Mutating a minibinder against a beet DUF6598 protein

The starting design is a 68-residue minibinder that lays two helices against its target, a DUF6598 domain-containing protein from beet (Beta vulgaris subsp. vulgaris). Every structure and outcome described here is computed, and none has been measured.

Target: MASVKQCQAMKVKFSNNVQATISVKLINGDGEDPADVYGNISGRFGIGSQFTLFEKSQSQYIEVRPGEFIPLERDEVVVPGEASELEITAYLMDYDTLSPDDEIANGKAVFLVKSAGTSDKKPITGKYGSIEVNVVWG

Starting design: VSNTLIAMLINATGDFLWYVSEFRKARKEGGKHAPENQARLIRMMIETAYYIEDIQRRMLKQAEAEAQ

This is the structural model for those sequences.
Amino acid sequence: MASVKQCQAMKVKFSNNVQATISVKLINGDGEDPADVYGNISGRFGIGSQFTLFEKSQSQYIEVRPGEFIPLERDEVVVPGEASELEITAYLMDYDTLSPDDEIANGKAVFLVKSAGTSDKKPITGKYGSIEVNVVWG
Amino acid sequence: VSNTLIAMLINATGDFLWYVSEFRKARKEGGKHAPENQARLIRMMIETAYYIEDIQRRMLKQAEAEAQ
Repeated sequence: MASVKQCQAMKVKFSNNVQATISVKLINGDGEDPADVYGNISGRFGIGSQFTLFEKSQSQYIEVRPGEFIPLERDEVVVPGEASELEITAYLMDYDTLSPDDEIANGKAVFLVKSAGTSDKKPITGKYGSIEVNVVWG
Repeated sequence: VSNTLIAMLINATGDFLWYVSEFRKARKEGGKHAPENQARLIRMMIETAYYIEDIQRRMLKQAEAEAQ
């Protein structure tokens, strides 16, 4: 009990961490139909610092329309102030019962860590689609 | 202890708690894929727990070095 409380107090008092608020929009450059989205979206700010933003298996796909946000498990993460970059990685597929699944996004987007109140947007593309990742620094 | 390890611990703890929440939902909702989904979520909890342990071991190493 005491050690946990002391760790929390030390973390809060001496932390030089910043918050990143992350959102992901489905763009879908070649169709109006909703996508049945599954896969993963994760982030990291250094070796061994990975965290999860979205994780759905093929059987847990969710319906997302072009222009809509992909609902993330969480959209706020902590990034150390001394980090220079935040890397977002996405591997997303469109589940289709009548044909092979299509690759919506497969790649990385790299964001410079910036001052509070700034934001950046970057795409991650796949063979048949794209997403737009937005990071707001706070 | 470094701000990097602290941030990693906070984020990894968030991941673990999210998987626990999803596991509870999978148990409650059921369905034909419930066993598969539950197994996957348990695996994710296990992997995240190993990651958290690694972070904590690295934090301990730094704390011990700083104490000398």

The first helix supplies most of the interface. Its Ala7, Met8 and Ile10 cover a nonpolar target patch that includes Phe45, Val78 and Pro80, while its Asn11 and Asp15 hydrogen-bond to the target's backbone. The second helix makes lighter contact with the target's loops at Gly48, Ser59 and Gln60. Each round mutates the working design, meaning the best so far, and is judged against it.

Q: The binder's Trp18, on the first helix, rests against the target's Glu73 and hydrogen-bonds to it. What does W18R do?

A: Predicted affinity is about the same, so tryptophan stays. Arginine forms a salt bridge with Glu73, but other binder residues lose contact with the target's Phe45 and Phe51, which may cancel any benefit.

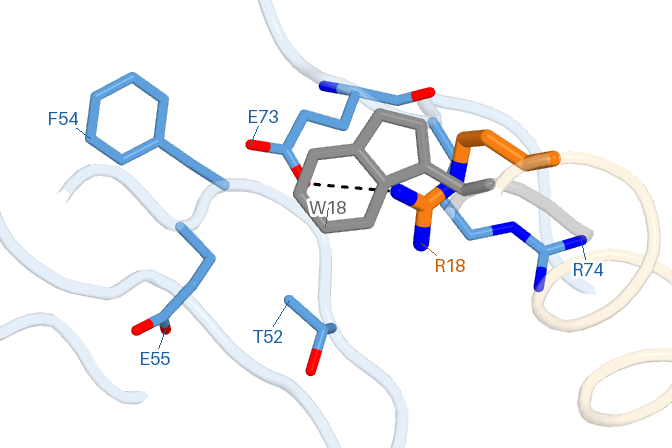
W18R near the target's Glu73 and Arg74, with the old side chain gray, the new one orange and target residues blue. Only one of the repeated predictions is pictured each time, with dashes for its possible hydrogen bonds; only those that persist from model to model count as bonds in the text.

Q: What if the same Trp18, with its hydrogen bond to the target's Glu73, is replaced through W18M?

A: Predicted affinity is far higher, and W18M enters the working design. Methionine gives up the hydrogen bond but lies against both Thr52 and Glu73 of the target. A slim, flexible, uncharged chain may fit here better than a broad ring or a long arginine.

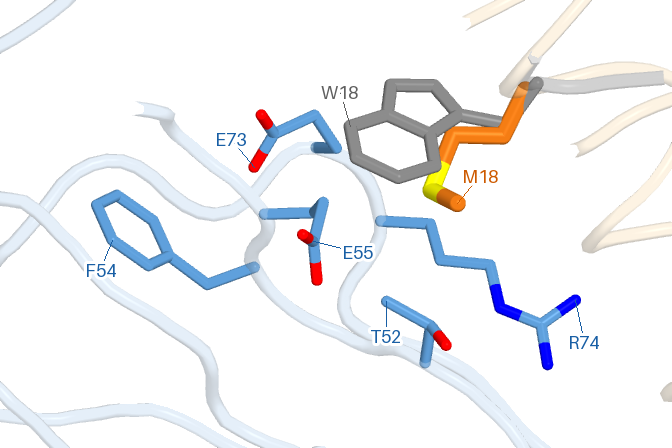
W18M with the target's Thr52, Glu73 and Arg74.

Q: On the first helix, Asn11 touches the target's Phe51 and hydrogen-bonds to the target's Arg74 and Val78. How does N11M fare?

A: It is expected to be a far weaker binder and is dropped. The variant cannot be placed reliably on the target, so its contacts are unknown. Methionine lacks the amide that bonds to the backbone of Val78, a likely cause of the loss.

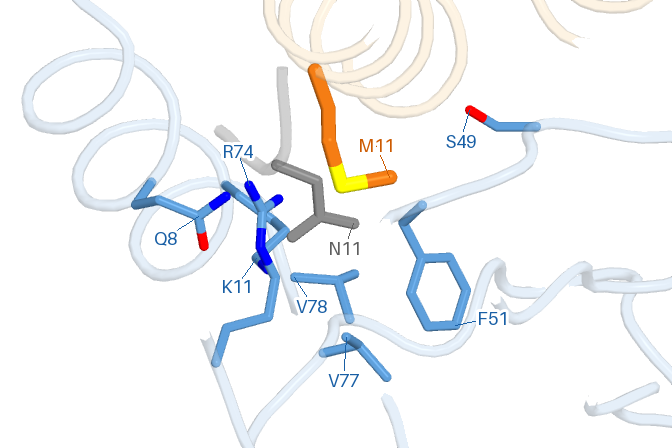
N11M among the target's Phe51, Arg74, Val77 and Val78.

Q: A turn earlier, the binder's Ala7 sits against the target's Val78 and Pro80. What follows from A7I?

A: The mutation is expected to hurt, so alanine remains. Isoleucine keeps both contacts and also reaches the target's Asn17 and Phae45. Touching more need not mean fitting better: its branched bulk may crowd a spot where the helix lies close to the target.

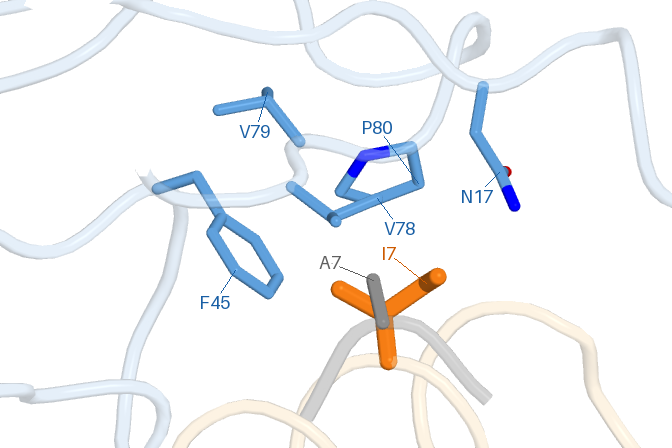
A7I beside the target's Asn17, Phe45, Val78 and Pro80.

Q: Near the start of the first helix, Asn3 meets the target's Ser15 and Asn17. How does N3Y compare?

A: Predicted affinity hardly moves, and the mutation is not kept. Tyrosine leans on the target's Asn16 instead, apparently trading one edge contact for another.

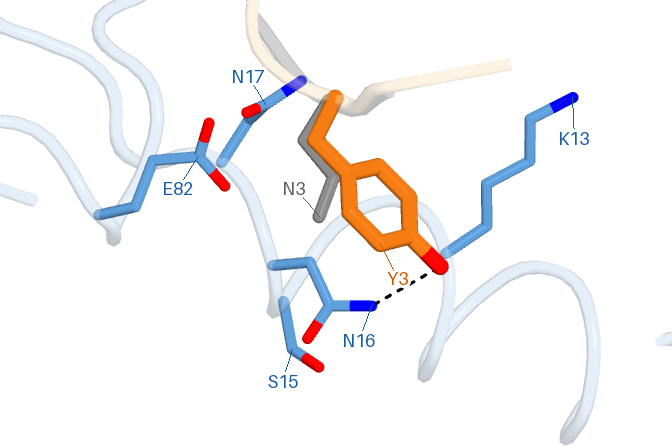
N3Y near the target's Ser15, Asn16 and Asn17.

Q: Tyr19, on the first helix, only grazes the target's Thr52. What happens with Y19Q?

A: Binding is expected to be much the same, and tyrosine stays. Glutamine finds no lasting partner on the target, but there is probably little contact to lose at this stage.

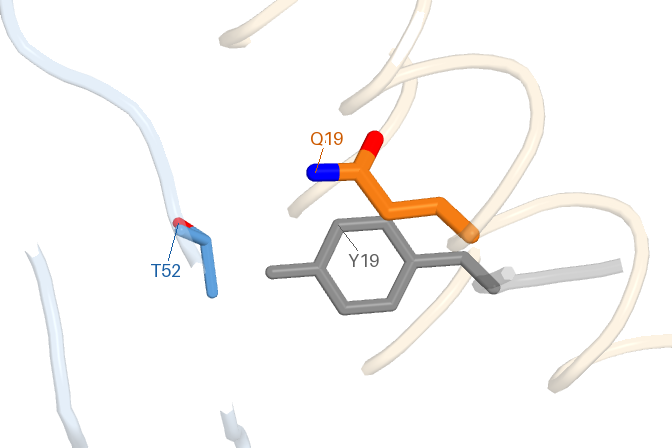
Y19Q with the target's Thr52.

Q: Leu41, on the second helix, has no consistent contact with the target. What does L41Y do?

A: It is expected to help and joins the working design. Tyrosine rests against the target's Gln60 and hydrogen-bonds to it, while the binder's Met44 and Tyr51 gain contacts farther along the helix. Extra reach and a polar tip probably let it engage a residue that leucine cannot.

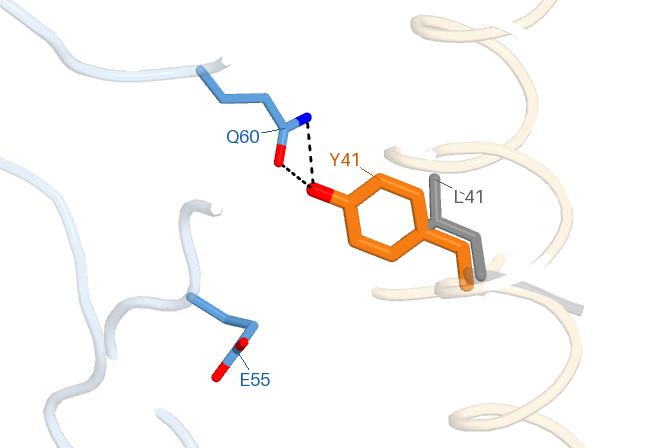
L41Y near the target's Glu55 and Gln60.

Q: On the first helix, Asp15 forms a salt bridge with the target's Arg74 and bonds to the backbone of the target's Thr52. The binder's Met18 lies against Thr52 and Glu73. What comes of D15I and M18T together?

A: Predicted affinity is far lower, and neither is kept. No dependable bound arrangement emerges. Losing the aspartate's polar bonds is a plausible cause, though this round cannot separate the two mutations.

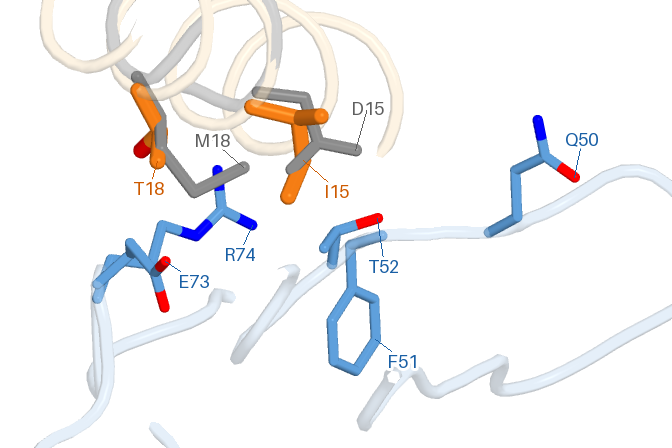
D15I and M18T laid onto the earlier design's pose, with the target's Phe51, Thr52, Glu73 and Arg74.

Q: Met8, on the first helix, touches the target's Phe45 and Ser49. How does M8R fare?

A: Predicted affinity is essentially unchanged, so methionine remains. Arginine preserves both contacts and adds a hydrogen bond to the backbone of the target's Gly48. Its long stem may stand in for methionine, with the new bond merely repaying the cost of drawing a charge out of water.

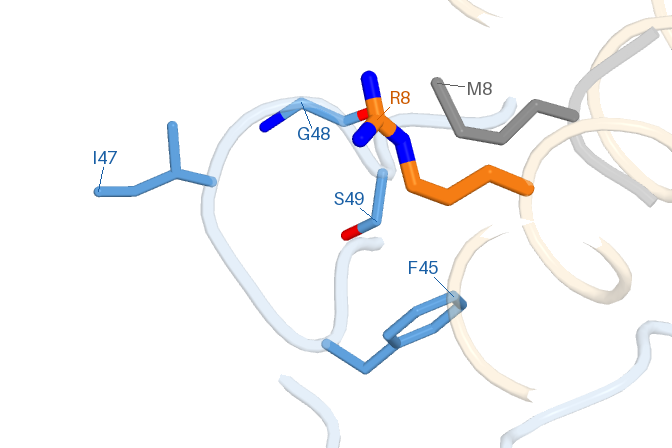
M8R beside the target's Phe45, Gly48 and Ser49.

Q: Met44, on the second helix, lies against the target's Glu55. What is the effect of M44R?

A: The variant is expected to be a stronger binder and becomes the working design. Arginine keeps the contact and adds a salt bridge to Glu55, and the binder's Tyr19 now hydrogen-bonds to the same glutamate. Pairing these charges probably outweighs some packing lost elsewhere along the second helix.

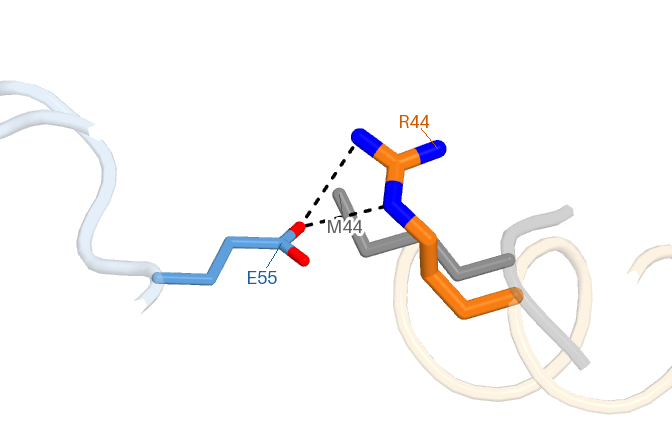
M44R with the target's Glu55.

Q: On the first helix, Thr4 hydrogen-bonds to the target's Glu82, and Met18 touches the target's Thr52 and Glu73. What do T4W and M18Q do as a pair?

A: Predicted affinity stays level, and the working design keeps neither. Tryptophan exchanges the hydrogen bonds for contact with the target's Phe45, Pro80, Glu82 and Ala83, while glutamine lies along the target's Glu73 and Arg74. Both mutations could be neutral, or one could offset the other.

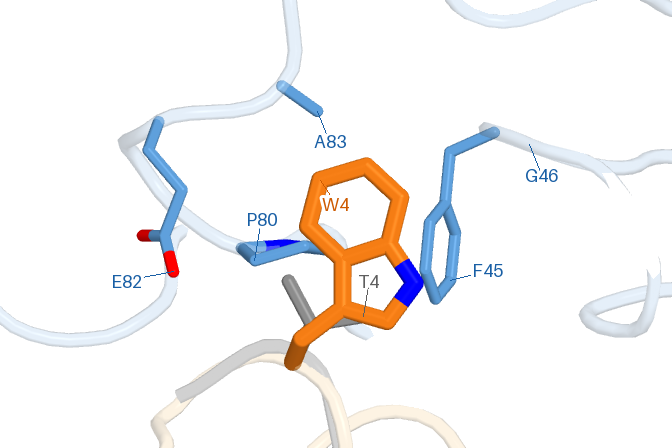
T4W near the target's Phe45, Pro80, Glu82 and Ala83.

Q: The binder's Asp15 touches the target's Phe51 as well as bonding to the target's Thr52 and Arg74. How does D15F compare?

A: It is expected to hurt badly, and aspartate stays. The prediction settles on no trustworthy placement for the binder. An aromatic neighbour seems a poor substitute for a salt bridge and a hydrogen bond, neither of which the phenylalanine ring can supply.

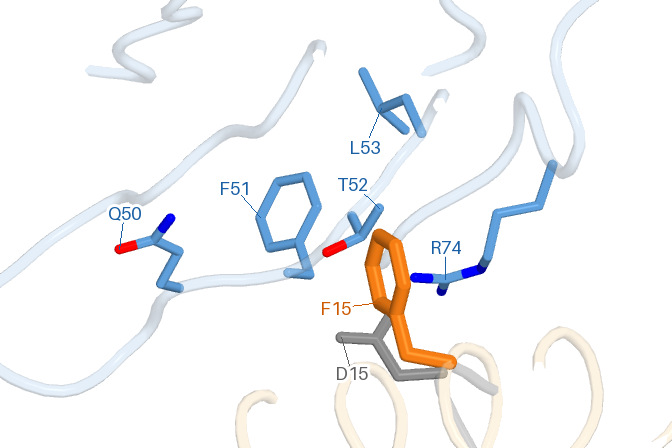
D15F laid onto the earlier design's pose, with the target's Phe51, Thr52 and Arg74.

Q: Tyr51, on the second helix, rests on the target's Gly48 and hydrogen-bonds to its backbone. What happens with Y51W?

A: No real change in affinity is predicted, so the mutation is set aside. Tryptophan loses the bond and leans on the target's Gln50, while the binder's Met8 picks up contact with Gly48. These exchanges may roughly balance.

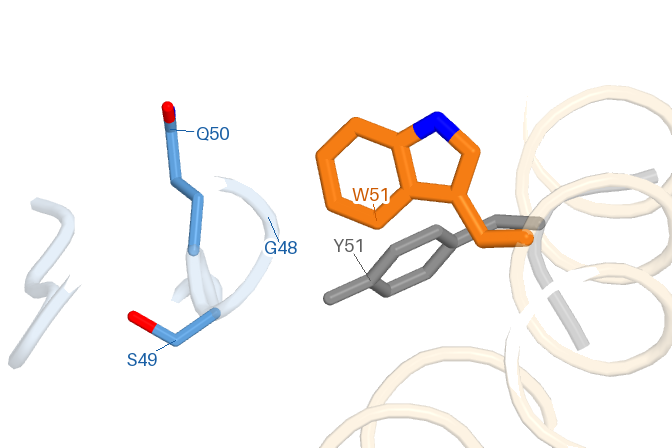
Y51W beside the target's Gly48, Ser49 and Gln50.

Q: Ser21, on the first helix, has no regular target partner, and the binder's Tyr51 still bonds to the target's Gly48. What results from S21R with Y51Q?

A: Predicted affinity is higher, and both are carried forward. Glutamine hydrogen-bonds to the target's backbone at Gly48 and Gln50, while arginine just brushes the target's Glu73. An amide, able to donate and accept hydrogen bonds, may suit this loop, and a positive charge may suit the acidic neighbour. Neither mutation is tried alone, so the credit belongs to the pair.

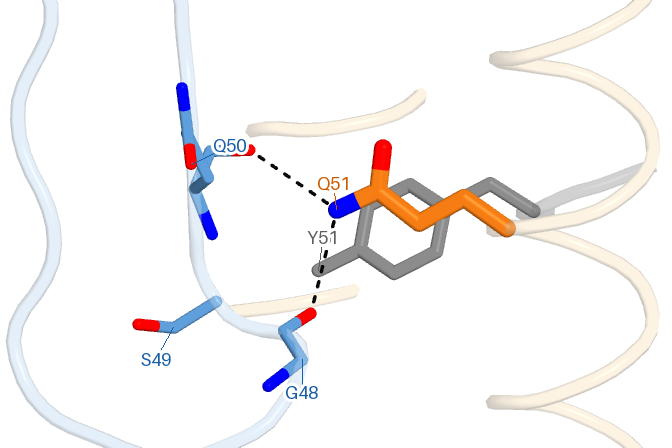
Y51Q beside the target's Gly48, Ser49 and Gln50.

Q: The binder's Asp15 still engages the target's Phe51, Thr52 and Arg74. What does D15I do by itself?

A: The variant is expected to be a much weaker binder and is discarded. Isoleucine touches Phe51 but loses the bond to the Thr52 backbone and the salt bridge with Arg74. As with D15F, this suggests that nonpolar packing cannot replace those interactions. D15I could therefore account for the earlier result with M18T, whose own effect remains unknown.

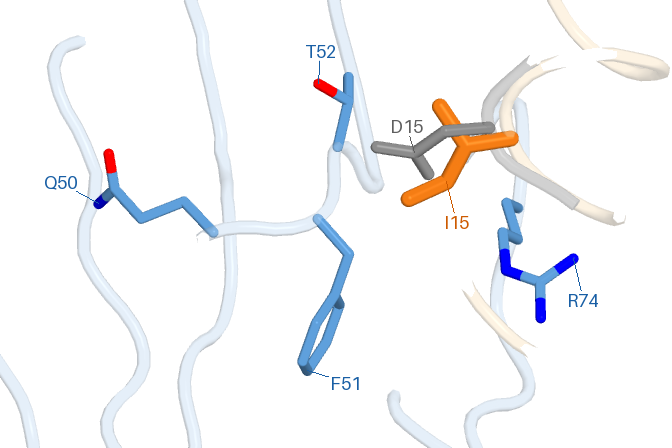
D15I with the target's Phe51, Thr52 and Arg74.

Q: The binder's Asn3 now bonds to the backbone of the target's Lys13 and touches its Asn17. His33, on the second helix, rests on the target's Ser59. How do N3E and H33G fare together?

A: Predicted affinity is similar, and neither is adopted. Glu3 hydrogen-bonds with the target's Asn16 and Asn17. Glycine scarcely reaches Ser59, but the binder's Asn37 gains bonds to the target's Ser57 and Ser59. These edges of the interface appear able to rearrange with little net effect.

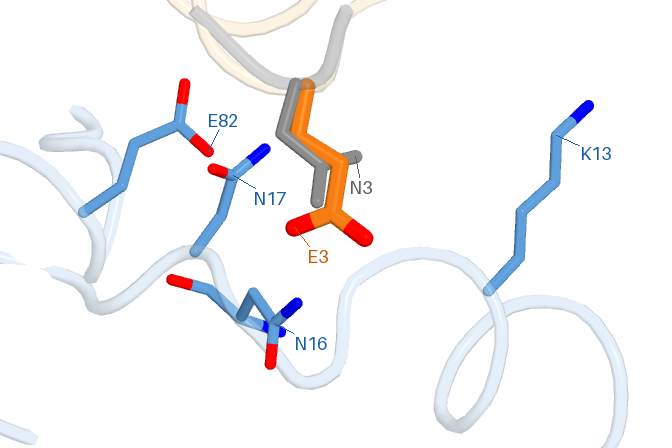
N3E near the target's Lys13, Asn16 and Asn17.

Q: Asn37, on the second helix, sits against the target's Gln60. What follows from N37E?

A: Binding is expected to stay about as strong, and asparagine remains. Glutamate makes the same contact with Gln60, and its charge seems to find no partner.

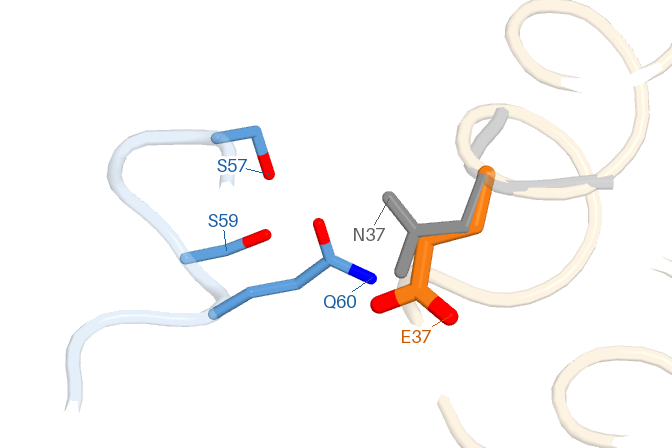
N37E with the target's Ser57, Ser59 and Gln60.

The best design overall carries W18M, S21R, L41Y, M44R and Y51Q. Its predicted affinity is far higher than that of the starting design, and its interface is modelled with confidence.

Final design: VSNTLIAMLINATGDFLMYVREFRKARKEGGKHAPENQARYIRRMIETAYQIEDIQRRMLKQAEAEAQ

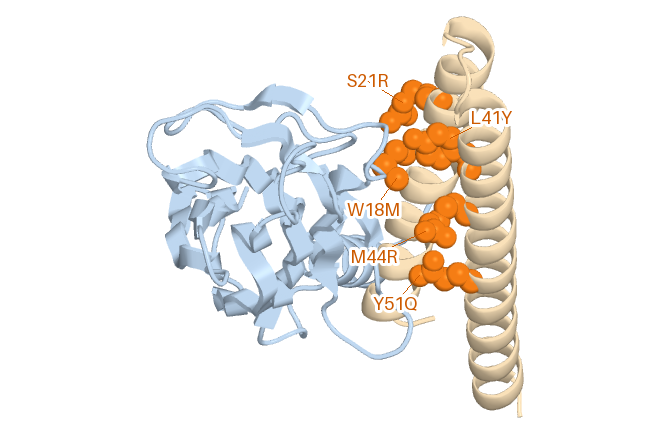
The whole final complex, with the target pale blue, the binder pale orange and the side chains that differ from the start as orange spheres.

Against this target, the predictions favor a polar core on the binder's first helix: Asn11 bonding to the backbone of the target's Val78, and Asp15 engaging the target's Thr52 and Arg74. Around that core they favor a small Ala7 against the target's Val78 and Pro80, and a flexible Met18 over its Thr52 and Glu73. Binder position 8 accepts either long side chain tried, methionine or arginine, beside the target's Phe45.

On the second helix, they favor long side chains with polar ends: Tyr41 for the target's Gln60, Arg44 for its Glu55, and Gln51 for its backbone at Gly48 and Gln50, the last supported only in combination with Arg21 on the first helix. The mutations tried at binder positions 3, 4, 19, 33 and 37, some only in pairs, make little predicted difference. What the predictions warn against is branched bulk at position 7, a return to tryptophan or arginine at position 18 and, above all, nonpolar replacements for Asn11 or Asp15.